# A helical minibinder against GrlR

The target is GrlR, a negative regulator of type III secretion, from Geothermobacter hydrogeniphilus.

Target sequence: MIEGLWTGEWDSTVLGQSGEGAGVFIFRDGRIYGGSARYYFFGEYHLAGEQVRATLLISHYSGPPSGLLGPVDEGQICLVGTLAGDEMVLKTGEQDEAFSLAARLVKRTGISR

Starting binder sequence: MKPFSKEEKKEIVEDLYEHLKKYIEEVVAEQRKKAKKIKDKKKRRKKEELIEEARVKFLELIEQAKKANNLEELFKDFTAFMEAEEAIENM

A model of the two together, with the target as the first chain:
């Protein structure tokens, strides 16, 4: 079950500069909302079997604008990956030469409704 | 993708608050179990005090963020809790 509270860590590369981060995410009813110390995320996901596709709008809200988006304050990314139990791995597709991201998420709580 | 409406944002804040509250209580319960196994009385009491201080602090912080309908603050508060929990774990 993909729905619930997830924590995640990621590595990213923007124009040759490496970045890393961690955050919390809620997956619910085809939607994602989450955040970290510097960015918040809103988006949608689609689950087909164990395959996950996600589109995220990312907004910088605090601290130095670095790491995830480089010099810009907002961006949109597409991620694909695999759900396996309480773990999920998501990555950008190979078509983006200037930006890559790989995330590993662990589910911490399920939906209690 | 469309932006969240005001009503959707309020629902997200309430949903996130409930999940974060549940998670904080679960982490605290696990940390208390670990602290009980510490044989050094001074170390055990110090760790138990820090666990309770973090619980009270972060439950209050996320409740205030919920009351203010402040999604960004909820994420910031929870991230700070994760950092505090990691520090306590490594004691």
């Amino acid at each position: 079950m993909i729905e619930g509270l997830w924590t995640g860590e990621w590595d990213s590369t923007v124009l040759g500069q490496s970045g890393e981060g961690a955050g919390v995410f809620i997956f619910r009813d085809g939607r994602i909302y989450g955040g970290s110390a510097r960015y918040y995320f809103f988006g949608e996901y689609h689950l087909a079997g164990e395959q996950v596709r996600a589109t995220l709008l990312i907004s910088h809200y605090s601290g130095p604008p670095s790491g995830l988006l480089g010099p810009v304050d907002e961006g949109q990314i597409c991620l694909v990956g695999t759900l396996a139990g309480d773990e999920m791995v998501l990555k950008t597709g190979e078509q983006d030469e200037a930006f890559s991201l790989a995330a590993r998420l662990v589910k911490r709580t399920g939906i209690s409704r | 993708m469309k932006p969240f409406s005001k009503e959707e944002k309020k629902e997200i804040v309430e949903d996130l608050y409930e999940h974060l509250k549940k998670y904080i209580e679960e982490v605290v319960a696990e940390q208390r179990k670990k602290a009980k196994k510490i044989k050094d009385k001074k170390k055990r009491r110090k760790k138990e005090e820090l666990i309770e201080e973090a619980r009270v602090k972060f439950l209050e912080l996320i409740e205030q963020a919920k009351k203010a309908n402040n999604l960004e603050e909820l994420f910031k508060d929870f991230t700070a809790f994760m950092e505090a929990e990691e520090a306590i774990e490594n004691m």

The site on GrlR lies mostly on β-strands. It combines aliphatic residues (Leu5, Val24, Ile26), aromatics (Tyr33, Tyr40, Phe42) and glycines (Gly23, Gly34, Gly35) with charged residues such as Arg28. The 91-residue binder meets it with an N-terminal loop and helices 1 and 3.

All structures and binding changes here come from a model's prediction of each complex and are not measured. Each mutant is built on and compared with the incumbent, the best design so far.

## L20F/E26D

What L20F/E26D does to predicted binding is reduce it. In helix 1, Leu20 only grazes target Leu5 and Val24, and Glu26 grazes target Arg108 and Thr109. The mutant cannot be placed reliably, which such marginal contacts do not explain.

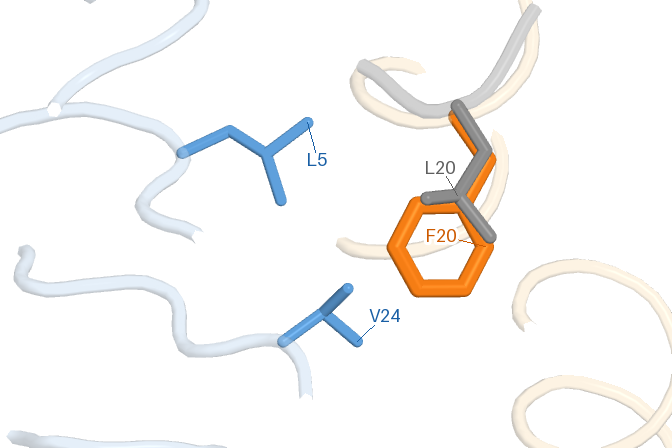
L20F beside target Leu5 and Val24, with the old side chain gray, the new one orange and target residues blue. Throughout, dashed lines are the polar contacts of just the one model drawn; only those that persist from model to model count as bonds in the text.

## F4L/L71Y/E72N

As a result of F4L/L71Y/E72N, predicted affinity decreases. Binder Phe4 rests on target Arg31 and Phe42, binder Leu71 brushes that same ring, and binder Glu72 lies against target Tyr40 and Tyr61. The mutant's placement is uncertain, and no single substitution can be blamed.

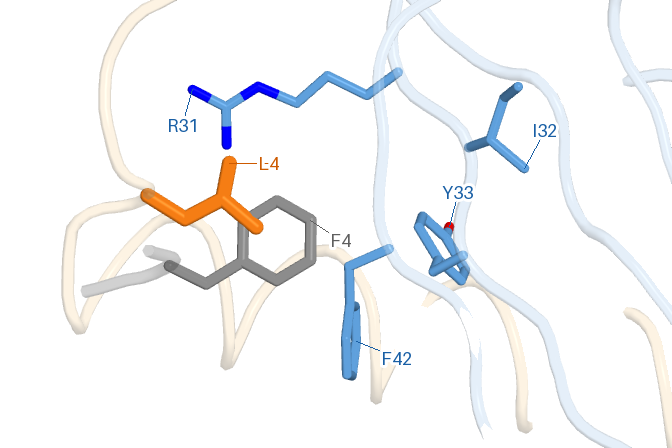
F4L laid onto the incumbent's pose, near target Arg31, Tyr33 and Phe42.

## Y23L/E72N/F75L/F78L

The calculations indicate that Y23L/E72N/F75L/F78L strongly disfavors complex formation. Besides changing Glu72, it removes the binder's Tyr23 ring from target Leu5, Arg108 and Thr109, and its Phe75 and Phe78 rings from around target Val24. No dependable pose remains, perhaps because the leucines cover less surface.

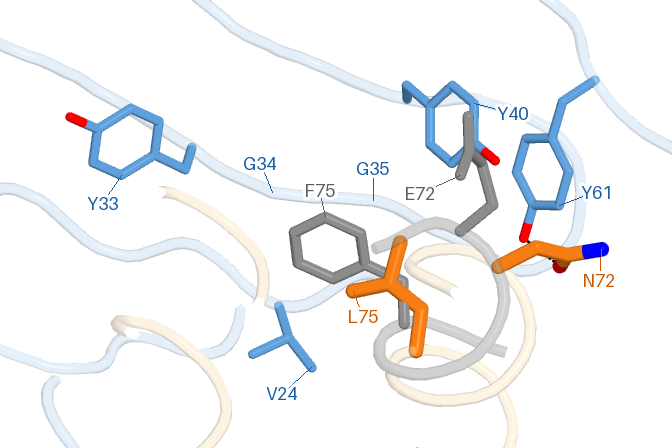
F75L and E72N with target Val24, Tyr33, Tyr40 and Tyr61.

## E8K

With E8K, modelled binding deteriorates. Glu8 in helix 1 forms a salt bridge with target Arg31. Lysine would put like charges together, a plausible reason why the mutant finds no convincing position.

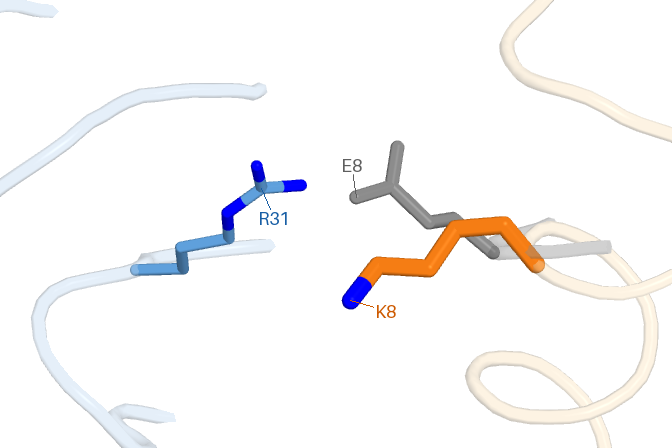
E8K laid onto the incumbent's pose, beside target Arg31.

## I12M

For I12M, the computed verdict is neutral. Either side chain sits against target Tyr33 from helix 1. Elsewhere, binder Glu72 gains a hydrogen bond to target Tyr40 and binder Phe78 reaches target Thr7, while binder Tyr23 leaves target Leu5. The starting design remains the incumbent.

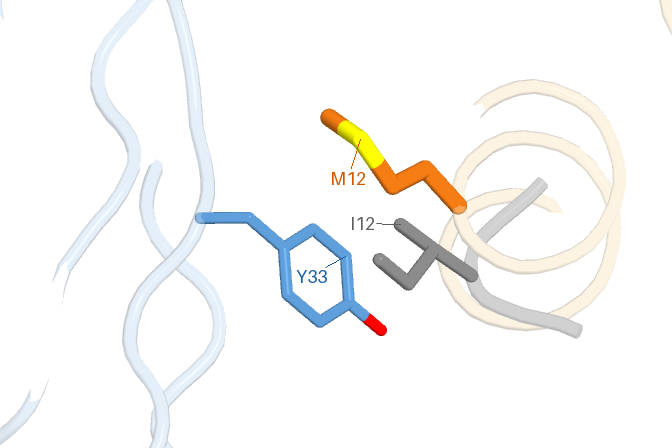
I12M beside target Tyr33.

## E11R/F75G/F78I

The effect of E11R/F75G/F78I is to reduce predicted binding. Binder Glu11 pairs with target Arg28, which an arginine could repel, while both helix 3 substitutions take rings away from target Val24. Glycine may also loosen that helix, but without a trustworthy pose these remain guesses.

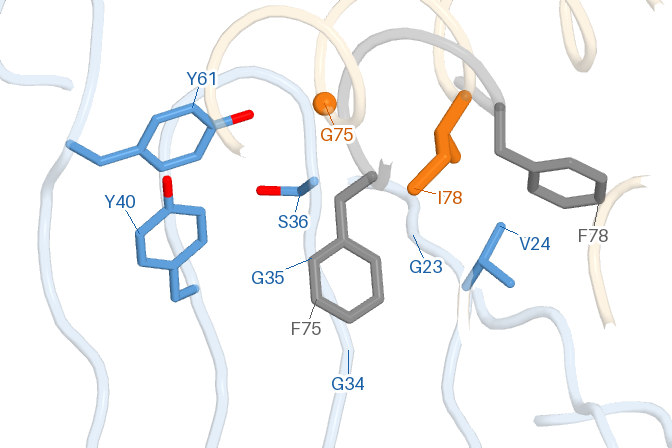
F75G and F78I with target Val24, Gly34, Gly35 and Tyr40.

## E8R/E72R

With E8R/E72R, expected affinity falls sharply. The binder loses the acid that pairs with target Arg31 and the one lying against target Tyr40 and Tyr61. The complex is no longer well defined. Repulsion at position 8 would fit E8K, although Arg72 may contribute too.

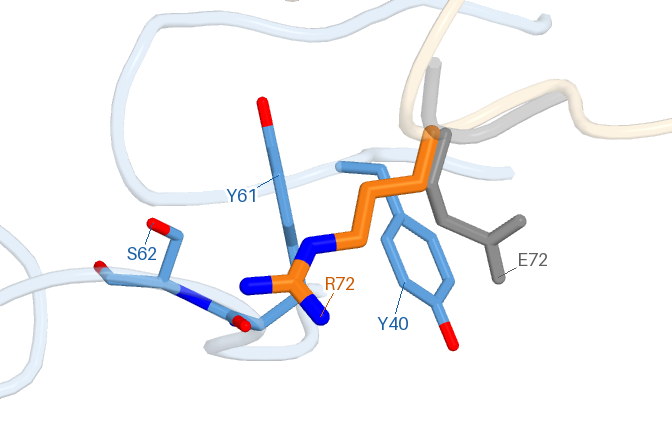
E72R laid onto the incumbent's pose, near target Tyr40, Tyr61 and Ser62.

## M1L/I12M/H19A/L20M

By calculation, M1L/I12M/H19A/L20M favors the complex, and it becomes the incumbent. Where binder Met1 covers target Phe42 and Gly43, Leu1 covers target Gly43, Glu44, Thr55 and Leu56. Binder Met12 and Met20 touch what their predecessors do.

Binder Ala19 keeps target Leu5 but gives up the histidine's contact with target Ile26 and its hydrogen bond to the Gly110 backbone. Binder Lys22 takes over that bond, and binder Glu26 bonds to target Thr109. The smaller alanine may let helix 1 settle differently, but the gain belongs to the whole set.

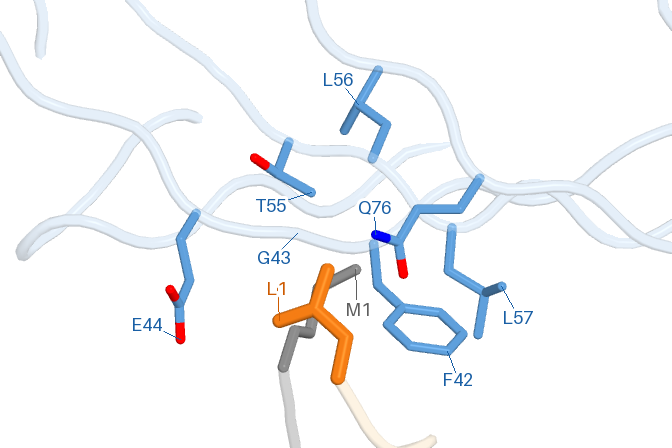
M1L with target Phe42, Gly43, Glu44, Thr55 and Leu56.

## L1H/K22L/Y23F

For L1H/K22L/Y23F, predicted binding deteriorates. Binder His1 trades the leucine's patch for target Leu57 alone, and Leu22 cannot make the lysine's hydrogen bonds to target Thr109 and Gly110. Binder Phe23 keeps target Arg108 and adds Leu5, apparently too little to compensate.

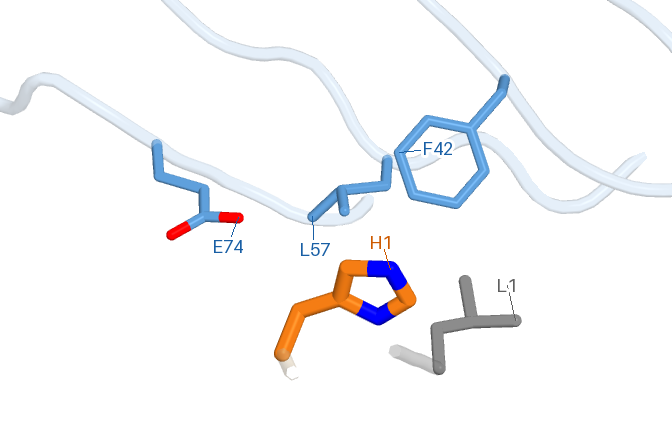
L1H with target Phe42, Leu57 and Glu74, the old binder laid onto the new pose.

## T79F

The computed verdict on T79F is a large gain, and it is carried forward. Thr79 in helix 3 has no lasting contact with GrlR, whereas Phe79 lies on target Ala22, Gly23 and Val24. Here the credit goes to one substitution. Glycine leaves the strand backbone exposed, probably offering a flat bed for the ring between nonpolar neighbors.

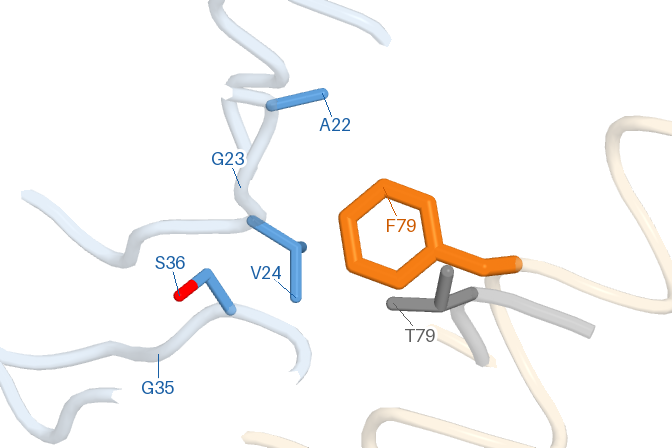
T79F with target Ala22, Gly23 and Val24.

## M20F/K22N

What M20F/K22N does to modelled binding is reduce it severely. In the incumbent, Met20 touches target Val24 and Lys22 bonds to the backbone of target Gly110. Neither replacement holds a contact, and binder Phe79 loses target Gly23. Phe20 again appears in a weaker design, but is never tested alone.

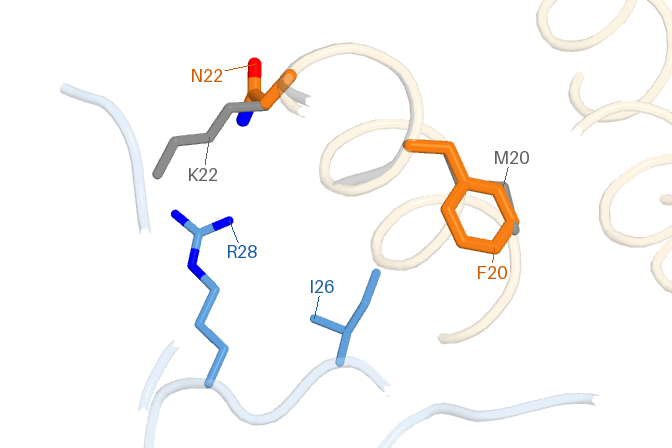
M20F and K22N with target Ile26 and Arg28, the old binder laid onto the new pose.

## E11D

After E11D, predicted affinity holds. Binder Glu11 has no persistent partner in this incumbent, nor does the shorter aspartate, which keeps the charge. Binder Met82 picks up target Thr7, but the substitution is not retained.

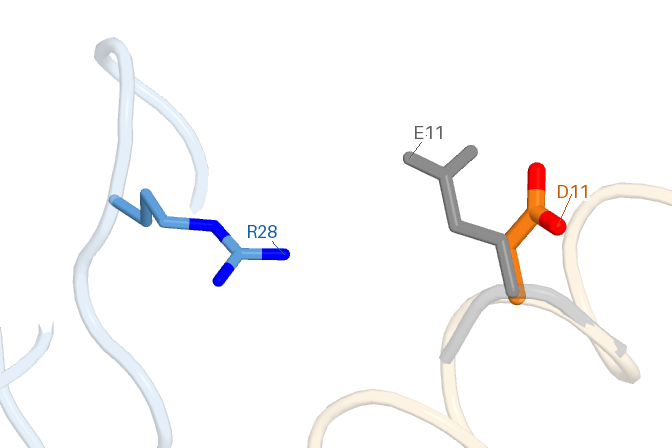
E11D near target Arg28.

## K2V/K9R

The calculations indicate that K2V/K9R favors binding, making it the incumbent. Loop position 2 stays free of steady contacts either way. In helix 1, Arg9 hydrogen-bonds to target Tyr40, which Lys9 does not engage, and binder Phe4 and Glu72 also gain contacts with that tyrosine. Binder Glu11 now pairs with target Arg31. Arginine's longer reach may help, though its effect is not isolated.

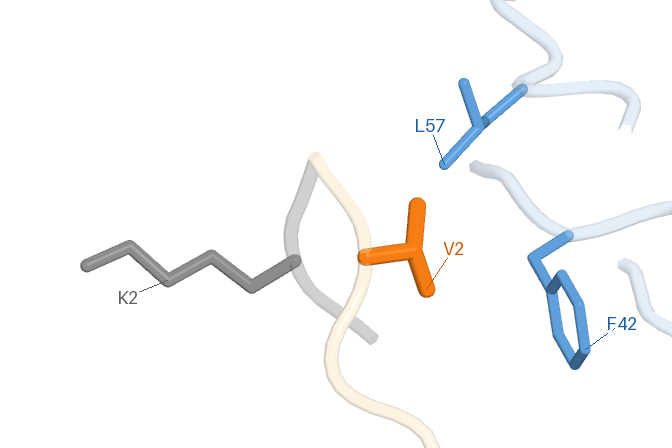
K2V near target Phe42 and Leu57.

## L16W/F78W

With L16W/F78W, computed binding deteriorates badly. Binder Trp16 spreads from the leucine's partner, target Ile26, onto Val24, Phe25, Tyr33 and Gly34, and binder Trp78 adds target Arg108. However, binder Met20 and Phe75 lose target Val24, and binder Leu71 loses target Tyr40. The bulky indoles may make their contacts by crowding out their neighbors.

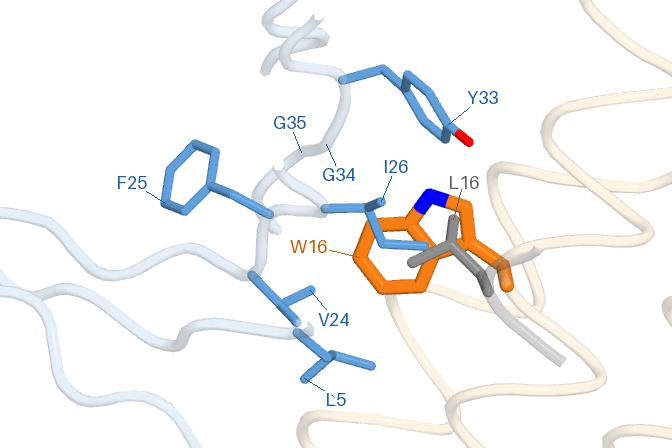
L16W with target Val24, Phe25, Ile26, Tyr33 and Gly34.

## F4L/D15E/F75V

The predicted verdict on F4L/D15E/F75V is a gain, and the set is kept. Binder Leu4 retains target Tyr40 and Phe42 and adds a backbone hydrogen bond with Tyr40. Binder Glu15 preserves the aspartate's salt bridge to target Arg28 and hydrogen bond to Tyr33.

Binder Val75 touches only target Gly35 and Ser36, where the phenylalanine spans Val24, Gly34, Gly35 and Tyr40. Meanwhile, binder Leu1 regains target Glu44, Thr55 and Leu56, so a better-seated loop may offset the lost ring. F4L also occurs in an earlier, weaker mutant, a warning against judging a substitution by its group.

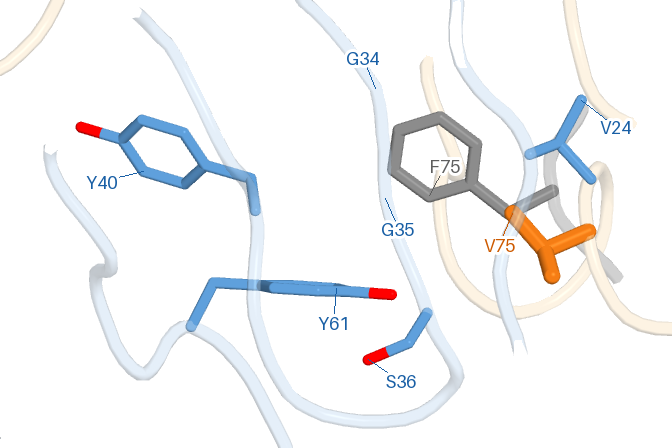
F75V with target Val24, Gly35, Ser36 and Tyr40.

## L16M/M20P/F79M

As a result of L16M/M20P/F79M, predicted affinity drops steeply. The binder shifts: position 16 moves from target Val24 and Ile26 to Tyr33 and Gly34, Pro20 only skims target Leu5 and Val24, and Met79 keeps just target Thr7. Binder Leu4 also leaves target Tyr40. A proline within helix 1 and the loss of the Phe79 ring are both plausible causes.

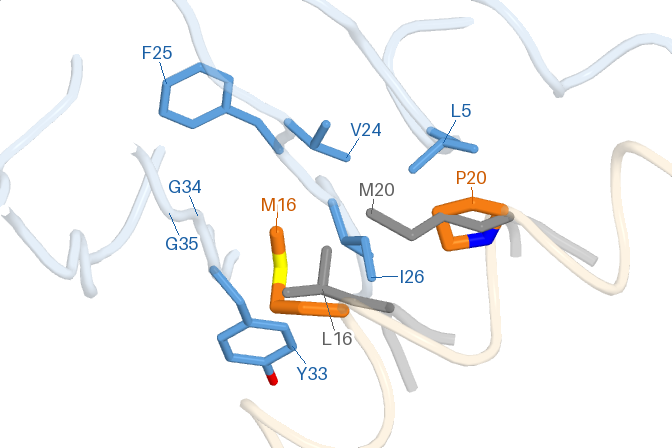
L16M and M20P with target Leu5, Val24, Ile26, Tyr33 and Gly34.

## The final design and what GrlR wants

The best design carries M1L/K2V/F4L/K9R/I12M/D15E/H19A/L20M/F75V/T79F. It is predicted to bind far better than the start, with a confidently modelled interface.

Final sequence: LVPLSKEERKEMVEELYEAMKKYIEEVVAEQRKKAKKIKDKKKRRKKEELIEEARVKFLELIEQAKKANNLEELVKDFFAFMEAEEAIENM

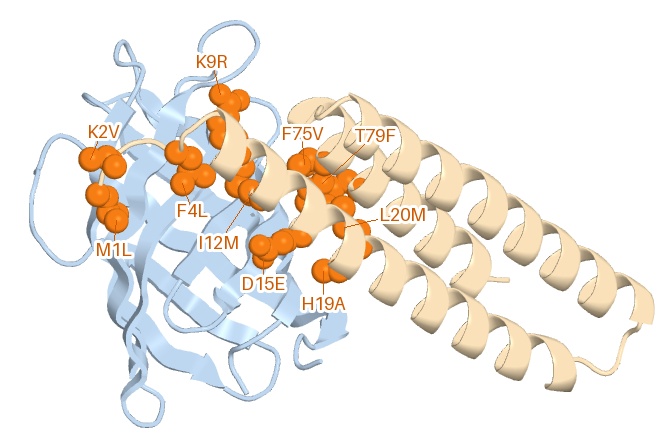
The final complex, with the target pale blue, the binder pale orange and side chains that differ from the start as orange spheres.

The predictions favor a nonpolar core around target Val24. The clearest evidence is for an aromatic ring at binder position 79, lying over target Gly23. Beside it, the binder uses Phe78 and medium-sized side chains at 16 and 20, while 19 and 75 can be small. Leucines at binder positions 1 and 4 seat the loop around target Phe42 and Tyr40.

Around this core, the favored binders have an acid at 15 for target Arg28 and Tyr33, a hydrogen-bond donor at 22 for the backbone of target Gly110, and arginine at 9 against target Tyr40.

The predictions argue against a positive charge at binder position 8. They also discourage tryptophans at 16 and 78, phenylalanine or proline at 20, and replacing Lys22, although those warnings rest only on combined substitutions.